# Swapping side chains on a minibinder for a HicB antitoxin

The starting design is a 77-residue minibinder that lays its first strand along a strand of its target, a type II toxin-antitoxin system HicB family antitoxin from Desulfovibrionaceae.

Target: MLYYFSVFTPVMEGGYAITFPDIPEALSQGETLQECLENAEDILSIAVEEYAAARRELPSACSLEQAKSHAAAMQAESGAVGESFIQLVQAPGVDTTPVRINISLPKCVLENIDRKARALGVNRSRFLADAAMRCA

Starting design: MSEELEELLSLSIAERLAVARAAAAESGVDFAPAFFVVDPSGGLFVKIRDRGRVVYLPLQPSYEEFRRGRIRPRRRQ

Structure prediction before any mutation:
């Protein structure tokens, strides 16, 4: 089970900013503490997916003392309007186990996919996954 | 981690929120959990959950507007 500390900081624009000492790329917000917890769990699922797609290992969770240091820094920022709250958040069960699938594509489409994947320096599976995640 | 992403992540909470909100507004999506990322091509993006799915929004235009002073943190008043 993976747990990370999150920090909820009340901010000048209203509500709370949500940060993670161990995951600087993650940032969210919420108006209530319940919304903050929900969004913190959601951003962890996004982080797990992104780290898996990039073949990066998730960072080790920091100690509570390190989380307190981060919280102090956040509430000291000029945009903060009160004390930060530390919350332990479980990474959602995002299953990143690779699954083998069989698909059928027109030959010209597959050749286009492979050309684009090579241009980006990724394999076919990574290209397809990234493309699907970007589709609006 | 790219140099541009490291620079963005060194901004204050309010500044990062302002840049992400601007990117969301430009694309007509509600701001939500945001994950700042550089894609394989080197472009700076933010992943945002919009109505149950994750979308990638280009962050470069909003970040450039921020650098030019056209985007600033807001205060509630």
């Amino acid at each position: 089970m993976l747990y990370y500390f999150s920090v909820f900081t009340p901010v000048m624009e209203g509500g709370y900013a949500i940060t993670f000492p161990d995951i600087p790329e993650a940032l969210s917000q919420g108006e209530t503490l319940q919304e903050c917890l929900e969004n913190a769990e959601d951003i962890l699922s996004i982080a797990v997916e992104e780290y898996a797609a990039a073949r990066r290992e998730l960072p080790s969770a920091c100690s509570l003392e390190q989380a307190k240091s981060h919280a102090a820094a956040m509430q000291a920022e000029s945009g903060a309007v009160g004390e930060s709250f530390i919350q332990l958040v479980q990474a959602p069960g995002v299953d990143t186990t690779p699954v083998r699938i069989n698909i059928s594509l027109p030959k010209c489409v597959l050749e286009n996919i492979d050309r684009k994947a090579r241009a980006l320096g990724v394999n076919r599976s990574r290209f397809l996954a990234d493309a699907a995640m970007r589709c609006a | 981690m790219s140099e541009e992403l490291e620079e963005l992540l060194s901004l204050s909470i309010a500044e990062r929120l302002a840049v992400a909100r601007a990117a969301a507004a430009e694309s007509g999506v509600d701001f939500a959990p945001a994950f700042f990322v550089v894609d394989p091509s080197g472009g700076l993006f933010v992943k945002i959950r919009d109505r149950g799915r994750v979308v990638y929004l280009p962050l470069q235009p909003s970040y450039e507007e921020f650098r030019r002073g056209r985007i600033r943190p807001r205060r509630r008043q």

Binder A34 and F36 form backbone hydrogen bonds with target L27 and E25, while binder F35 nestles against a target helix. Binder K47 and R49 make salt bridges with target E50 and D42, and two binder helices and the tail add further contacts.

Every structure and every verdict on binding here is predicted, not measured. Each candidate is made from, and compared with, the template: the best design so far. Residues are the binder's unless called the target's.

## L8F

What does L8F do in the first helix?

Prediction: It scores above the starting design and becomes the template. Neither leucine nor phenylalanine keeps steady contact with the target. Y56 gains a hydrogen bond to target R134, but nothing at the swapped position explains the improvement.

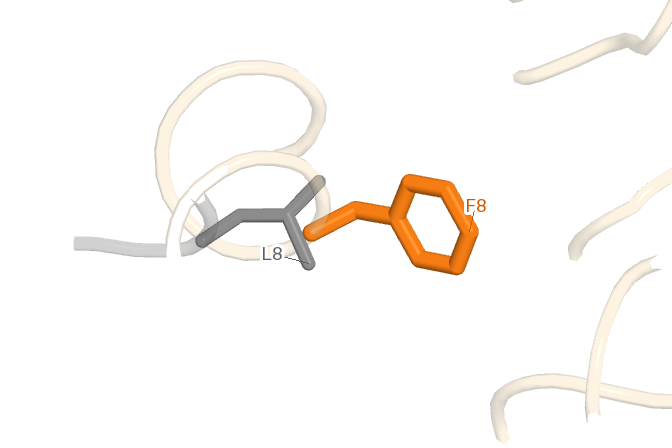
L8F, with the old side chain gray and the new one orange; target residues, otherwise blue, are too distant to appear. Each close-up shows one of several predicted models, with close polar atoms joined by dashes; the text follows the consensus of the predictions, so the two can differ.

## I13P/F31V/A34E

How do I13P, F31V and A34E fare together?

Prediction: This candidate scores far below the template. In the second helix, proline lacks an amide hydrogen, and the backbone bond to target E77 disappears. The smaller loop residue V31 leaves target Q29. E34 loses the strand pairing with target L27 and brings negative charge near target D42. Any of these could contribute.

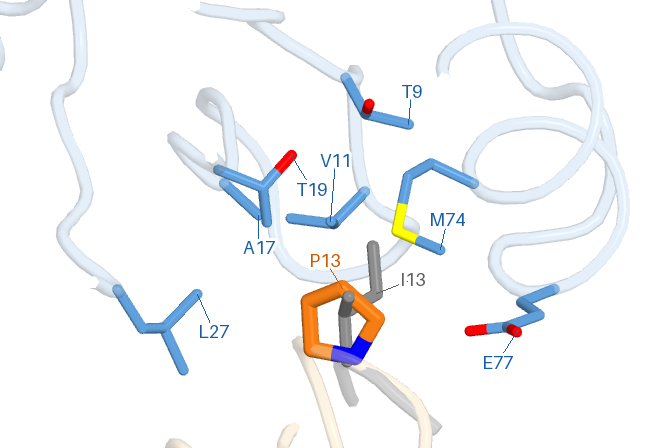
I13P with target residues including T9, T19, M74 and E77.

## F31Y/D39Q/K47E

What comes of combining F31Y, D39Q and K47E?

Prediction: The trio scores below the template. Y31 adds a hydrogen bond to target L27's backbone, and Q39 one to target R134. On the second strand, however, E47 replaces the salt bridge to target E50 with like charges side by side. Repulsion is a plausible cause, though the swaps are not separated.

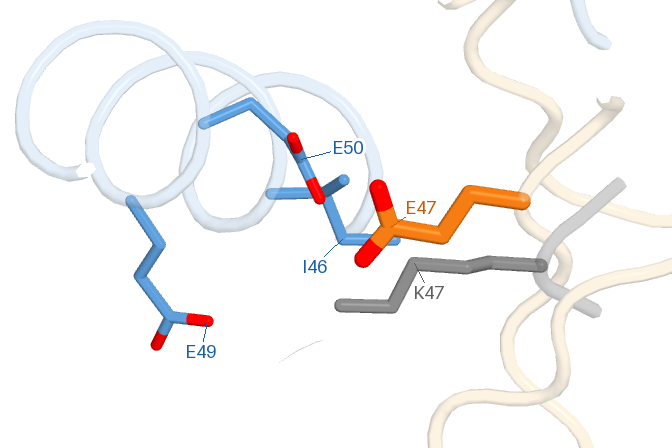
K47E beside target I46, E49 and E50.

## R21M

Where does R21M, in the second helix, leave the design?

Prediction: It scores below the template. Arginine makes a salt bridge with target E13 and a hydrogen bond with target Q29, whereas methionine only grazes the latter. Losing those polar links probably accounts for the drop.

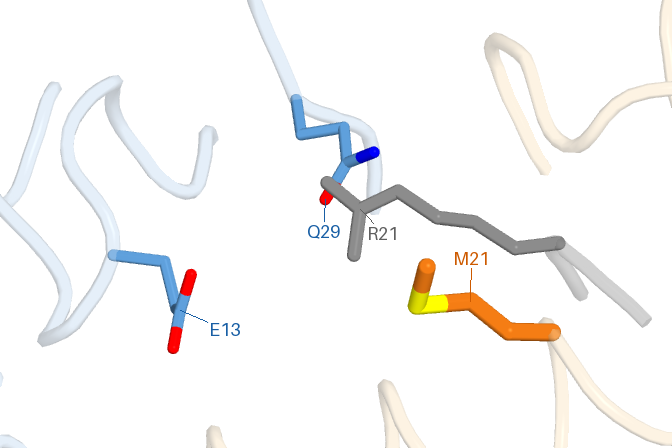
R21M with target E13 and Q29.

## L9K

What happens with L9K in the first helix?

Prediction: Lysine scores below the template's leucine. L9 rests against target P24 and E25, but K9 keeps only the proline contact and forms no salt bridge with the glutamate. Nonpolar packing seems more useful here than charge.

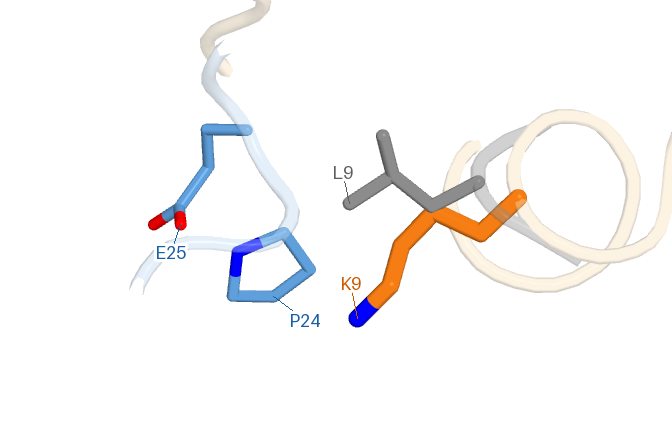
L9K beside target P24 and E25.

## S12Y

How does the loop between the helices take S12Y?

Prediction: The result scores far below the template. Serine sits against target E77 and makes a backbone hydrogen bond to it. With tyrosine, the binder cannot be placed confidently, so crowding by the ring is only a guess.

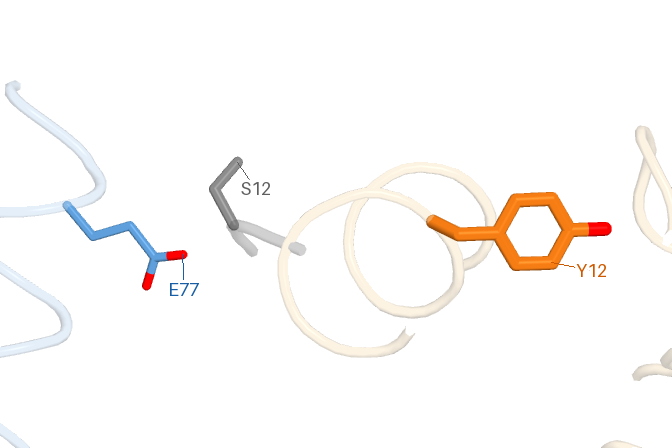
S12Y laid onto the earlier design's pose, with target E77.

## L17Y

What follows from L17Y in the second helix?

Prediction: This swap scores below the template. Leucine touches target L27. Tyrosine also reaches target A17, S28 and Q29, hydrogen bonding to the serine's backbone, while Y56 loses its bond to target R134. The broader contact brings no benefit, and the cause of the drop is unclear.

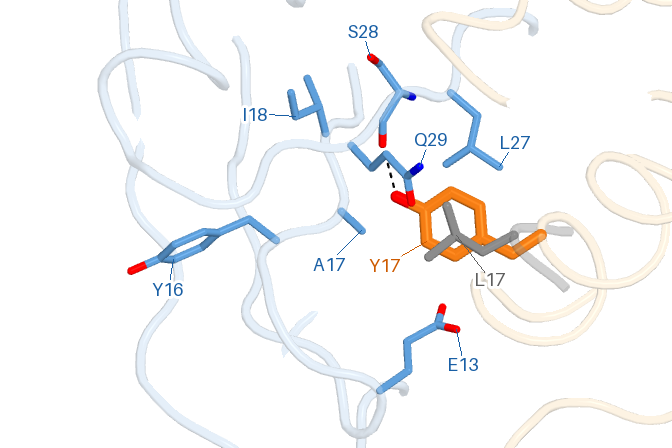
L17Y among target residues including A17, L27, S28 and Q29.

## A34W

How does A34W fare in the paired strand?

Prediction: It scores about level with the template, which stays. Tryptophan preserves the backbone bond to target L27 and spreads over target L27, S28 and Q29, while neighbouring P33 loses touch with target S28 and N39. Gains and losses may cancel.

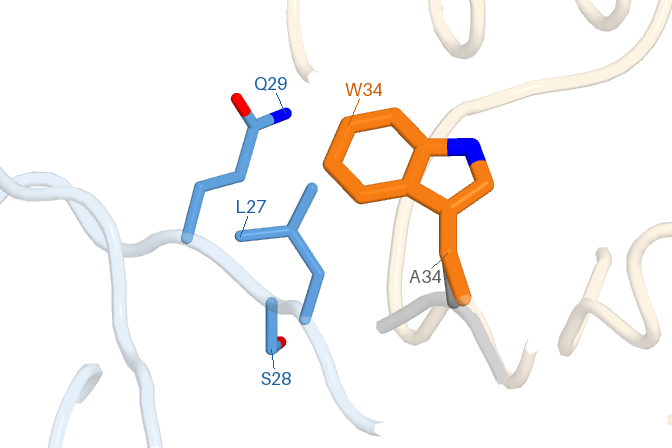
A34W with target L27, S28 and Q29, the old binder laid onto the new pose.

## K47R

What does K47R do on the second strand?

Prediction: Arginine scores roughly even with lysine and is not kept. It retains the salt bridge to target E50 and adds one to target E49, suggesting that either positive residue suits this acidic patch. Y56's hydrogen bond to target R134 disappears, as it does with A34W, so that bond seems dispensable.

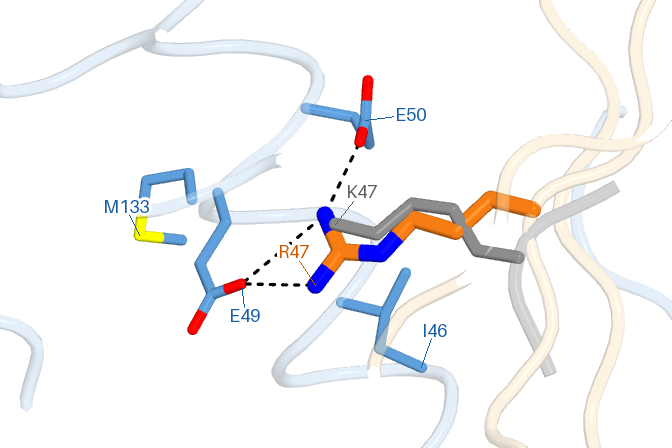
K47R with target I46, E49, E50 and M133.

## P40N

What about P40N, in the loop after the first strand?

Prediction: The candidate scores below the template. Proline lies against target F127 and D130; asparagine instead hydrogen bonds to target G121's backbone, and D39 loses contact with target R134. Proline's packing or rigidity may be worth more than the new bond.

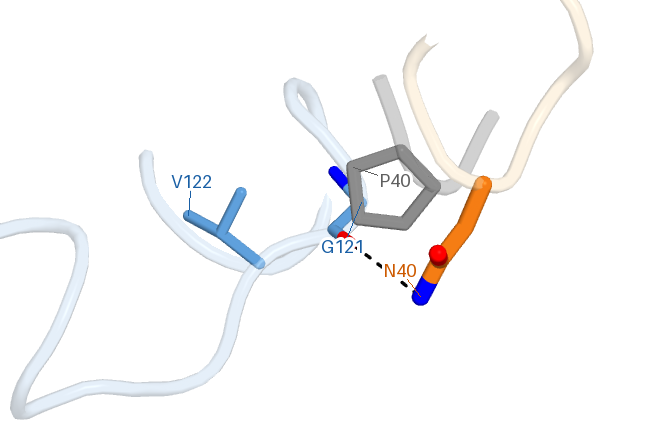
P40N with target G121 and V122, the old binder laid onto the new pose.

## P33S

How does the start of the first strand respond to P33S?

Prediction: Serine scores above the template's proline and is carried forward. Proline touches target S28, N39, D42 and I43. Serine keeps the isoleucine contact and hydrogen bonds to target S28, while A32 gains a backbone bond with target Q29. Removing proline's constraint plausibly lets the strand pairing extend.

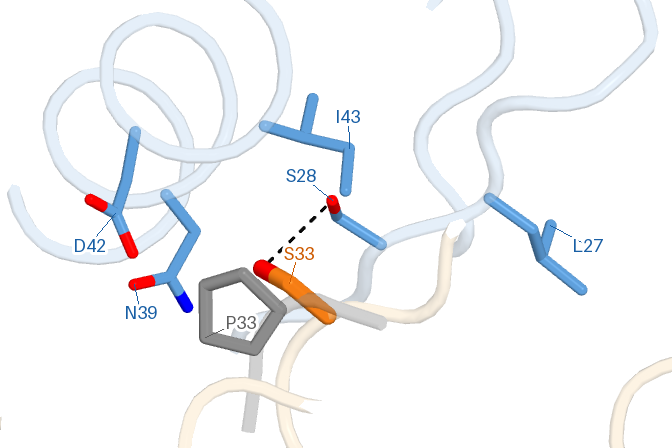
P33S among target L27, S28, N39, D42 and I43.

## R21F

What is the effect of R21F?

Prediction: It scores below the template. Phenylalanine gives up arginine's links to target E13 and Q29 and finds no lasting replacement. As with methionine, a hydrophobic side chain appears poorly matched to this polar spot.

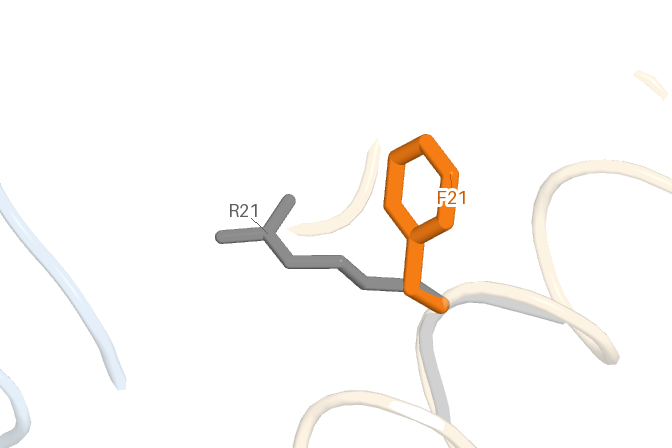
R21F, the old binder laid onto the new pose, with no target residue near enough to draw.

## E3P/I13A/I48M

How do E3P, I13A and I48M perform as a set?

Prediction: Together they score above the template, and all are kept. Positions 3, in the first helix, and 48, in the second strand, have no steady target contact before or after. A13 sheds isoleucine's packing against target T9, T19, M74 and E77 but keeps the backbone bond to that glutamate. Meanwhile S12 gains contact with target E77, and L17 with target A17 and Q29. The helix may settle better, but no single swap can be credited.

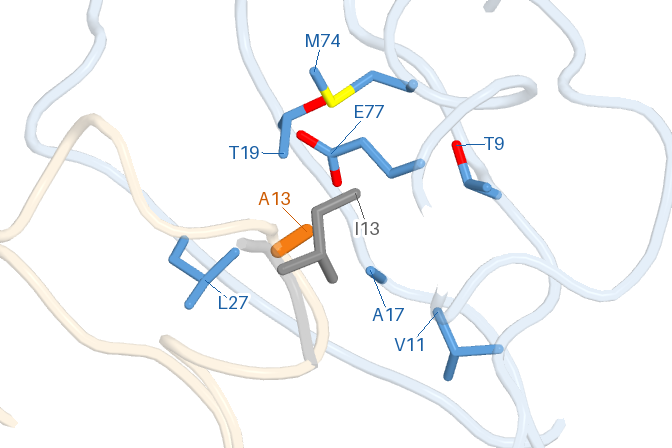
I13A with target residues including T9, T19, M74 and E77.

## R16N

Where does R16N, in the second helix, land?

Prediction: Asparagine scores below the template's arginine. R16 only brushes target T19, P24 and L27, and N16 just the last. Such light contacts explain little, though L17 also leaves target A17 and F31 stops packing against target Q29, hinting at an indirect effect.

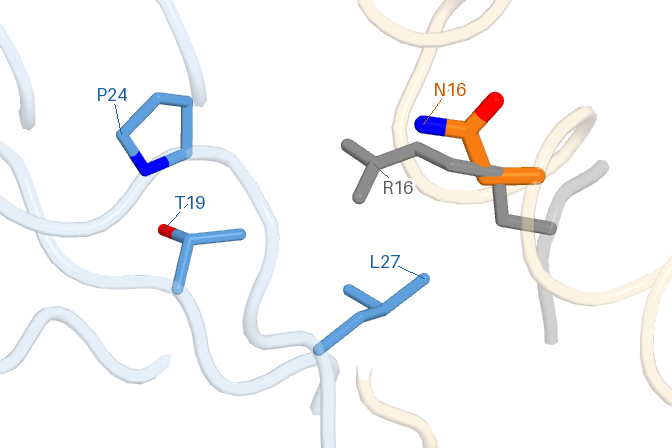
R16N with target T19, P24 and L27.

## S12L/A14I/F36M

What results from S12L, A14I and F36M at once?

Prediction: The combination scores far below the template. L12 still touches target E77. I14 settles against target V11, where alanine skimmed target E13 and G79. M36 keeps the backbone bond to target E25. Elsewhere V54 loses target I46, but these modest changes do not explain so large a fall.

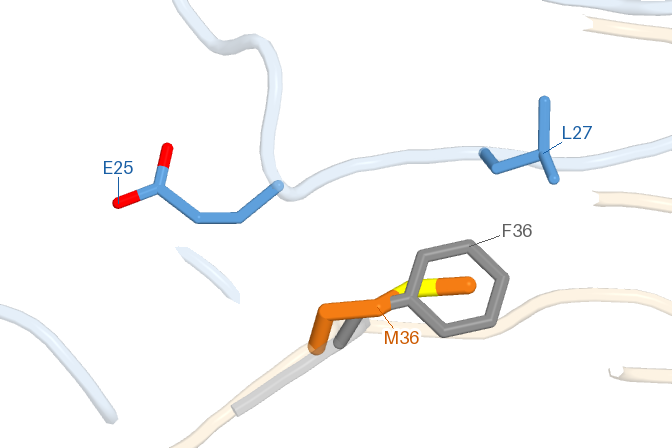
F36M beside target E25 and L27.

## F36M

And what does F36M do alone?

Prediction: It scores about the same as the template and is not adopted. Methionine preserves the backbone bond to target E25 and the packing against target L27. The preceding fall therefore probably involves S12L, A14I or the combination.

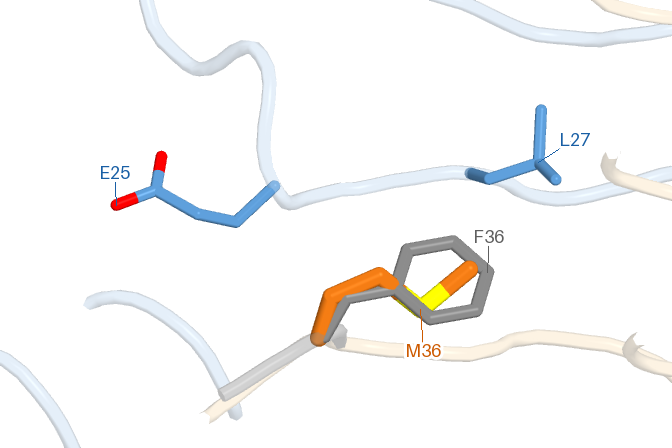
The lone F36M swap with target E25 and L27.

## What this target wants from a binder

The best design is the E3P/I13A/I48M candidate, which also inherits L8F and P33S. It scores far above the start, with a confidently predicted interface.

Final design: MSPELEEFLSLSAAERLAVARAAAAESGVDFASAFFVVDPSGGLFVKMRDRGRVVYLPLQPSYEEFRRGRIRPRRRQ

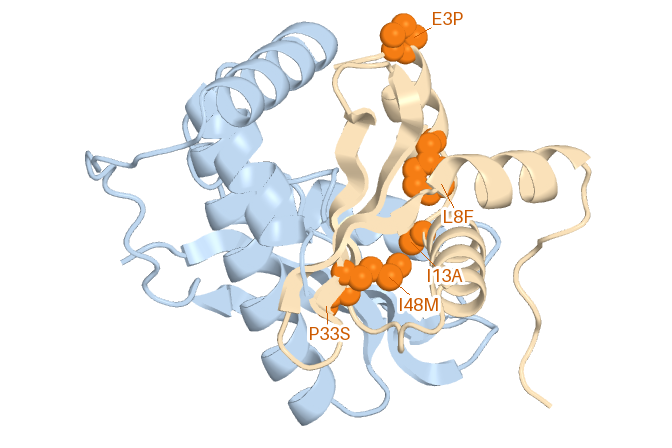
The final complex, target pale blue and binder pale orange, with side chains that differ from the start as orange spheres.

The predictions favor backbone pairing from binder positions 32, 34 and 36 to target Q29, L27 and E25, with serine preferred over proline at 33. Position 34 accepts alanine or tryptophan, and 36 phenylalanine or methionine. F35 lies against the target helix, R49 pairs with target D42, and R76 holds target M12 and E31, though no swap tests these three.

Around that strand, the predictions favor a positive side chain at 47, arginine at 16 and 21, leucine at 9 and 17, and proline at 40. Near target E77, the best design has small residues: serine at 12 and alanine at 13.

They disfavor hydrophobic replacements at 21, lysine at 9 and tyrosine at 12 or 17. Less certainly, because the evidence comes from combined swaps, they argue against glutamate at 34 or 47, proline at 13, and bulkier side chains at 12 and 14 together. Extra contact alone does not reliably improve predicted binding.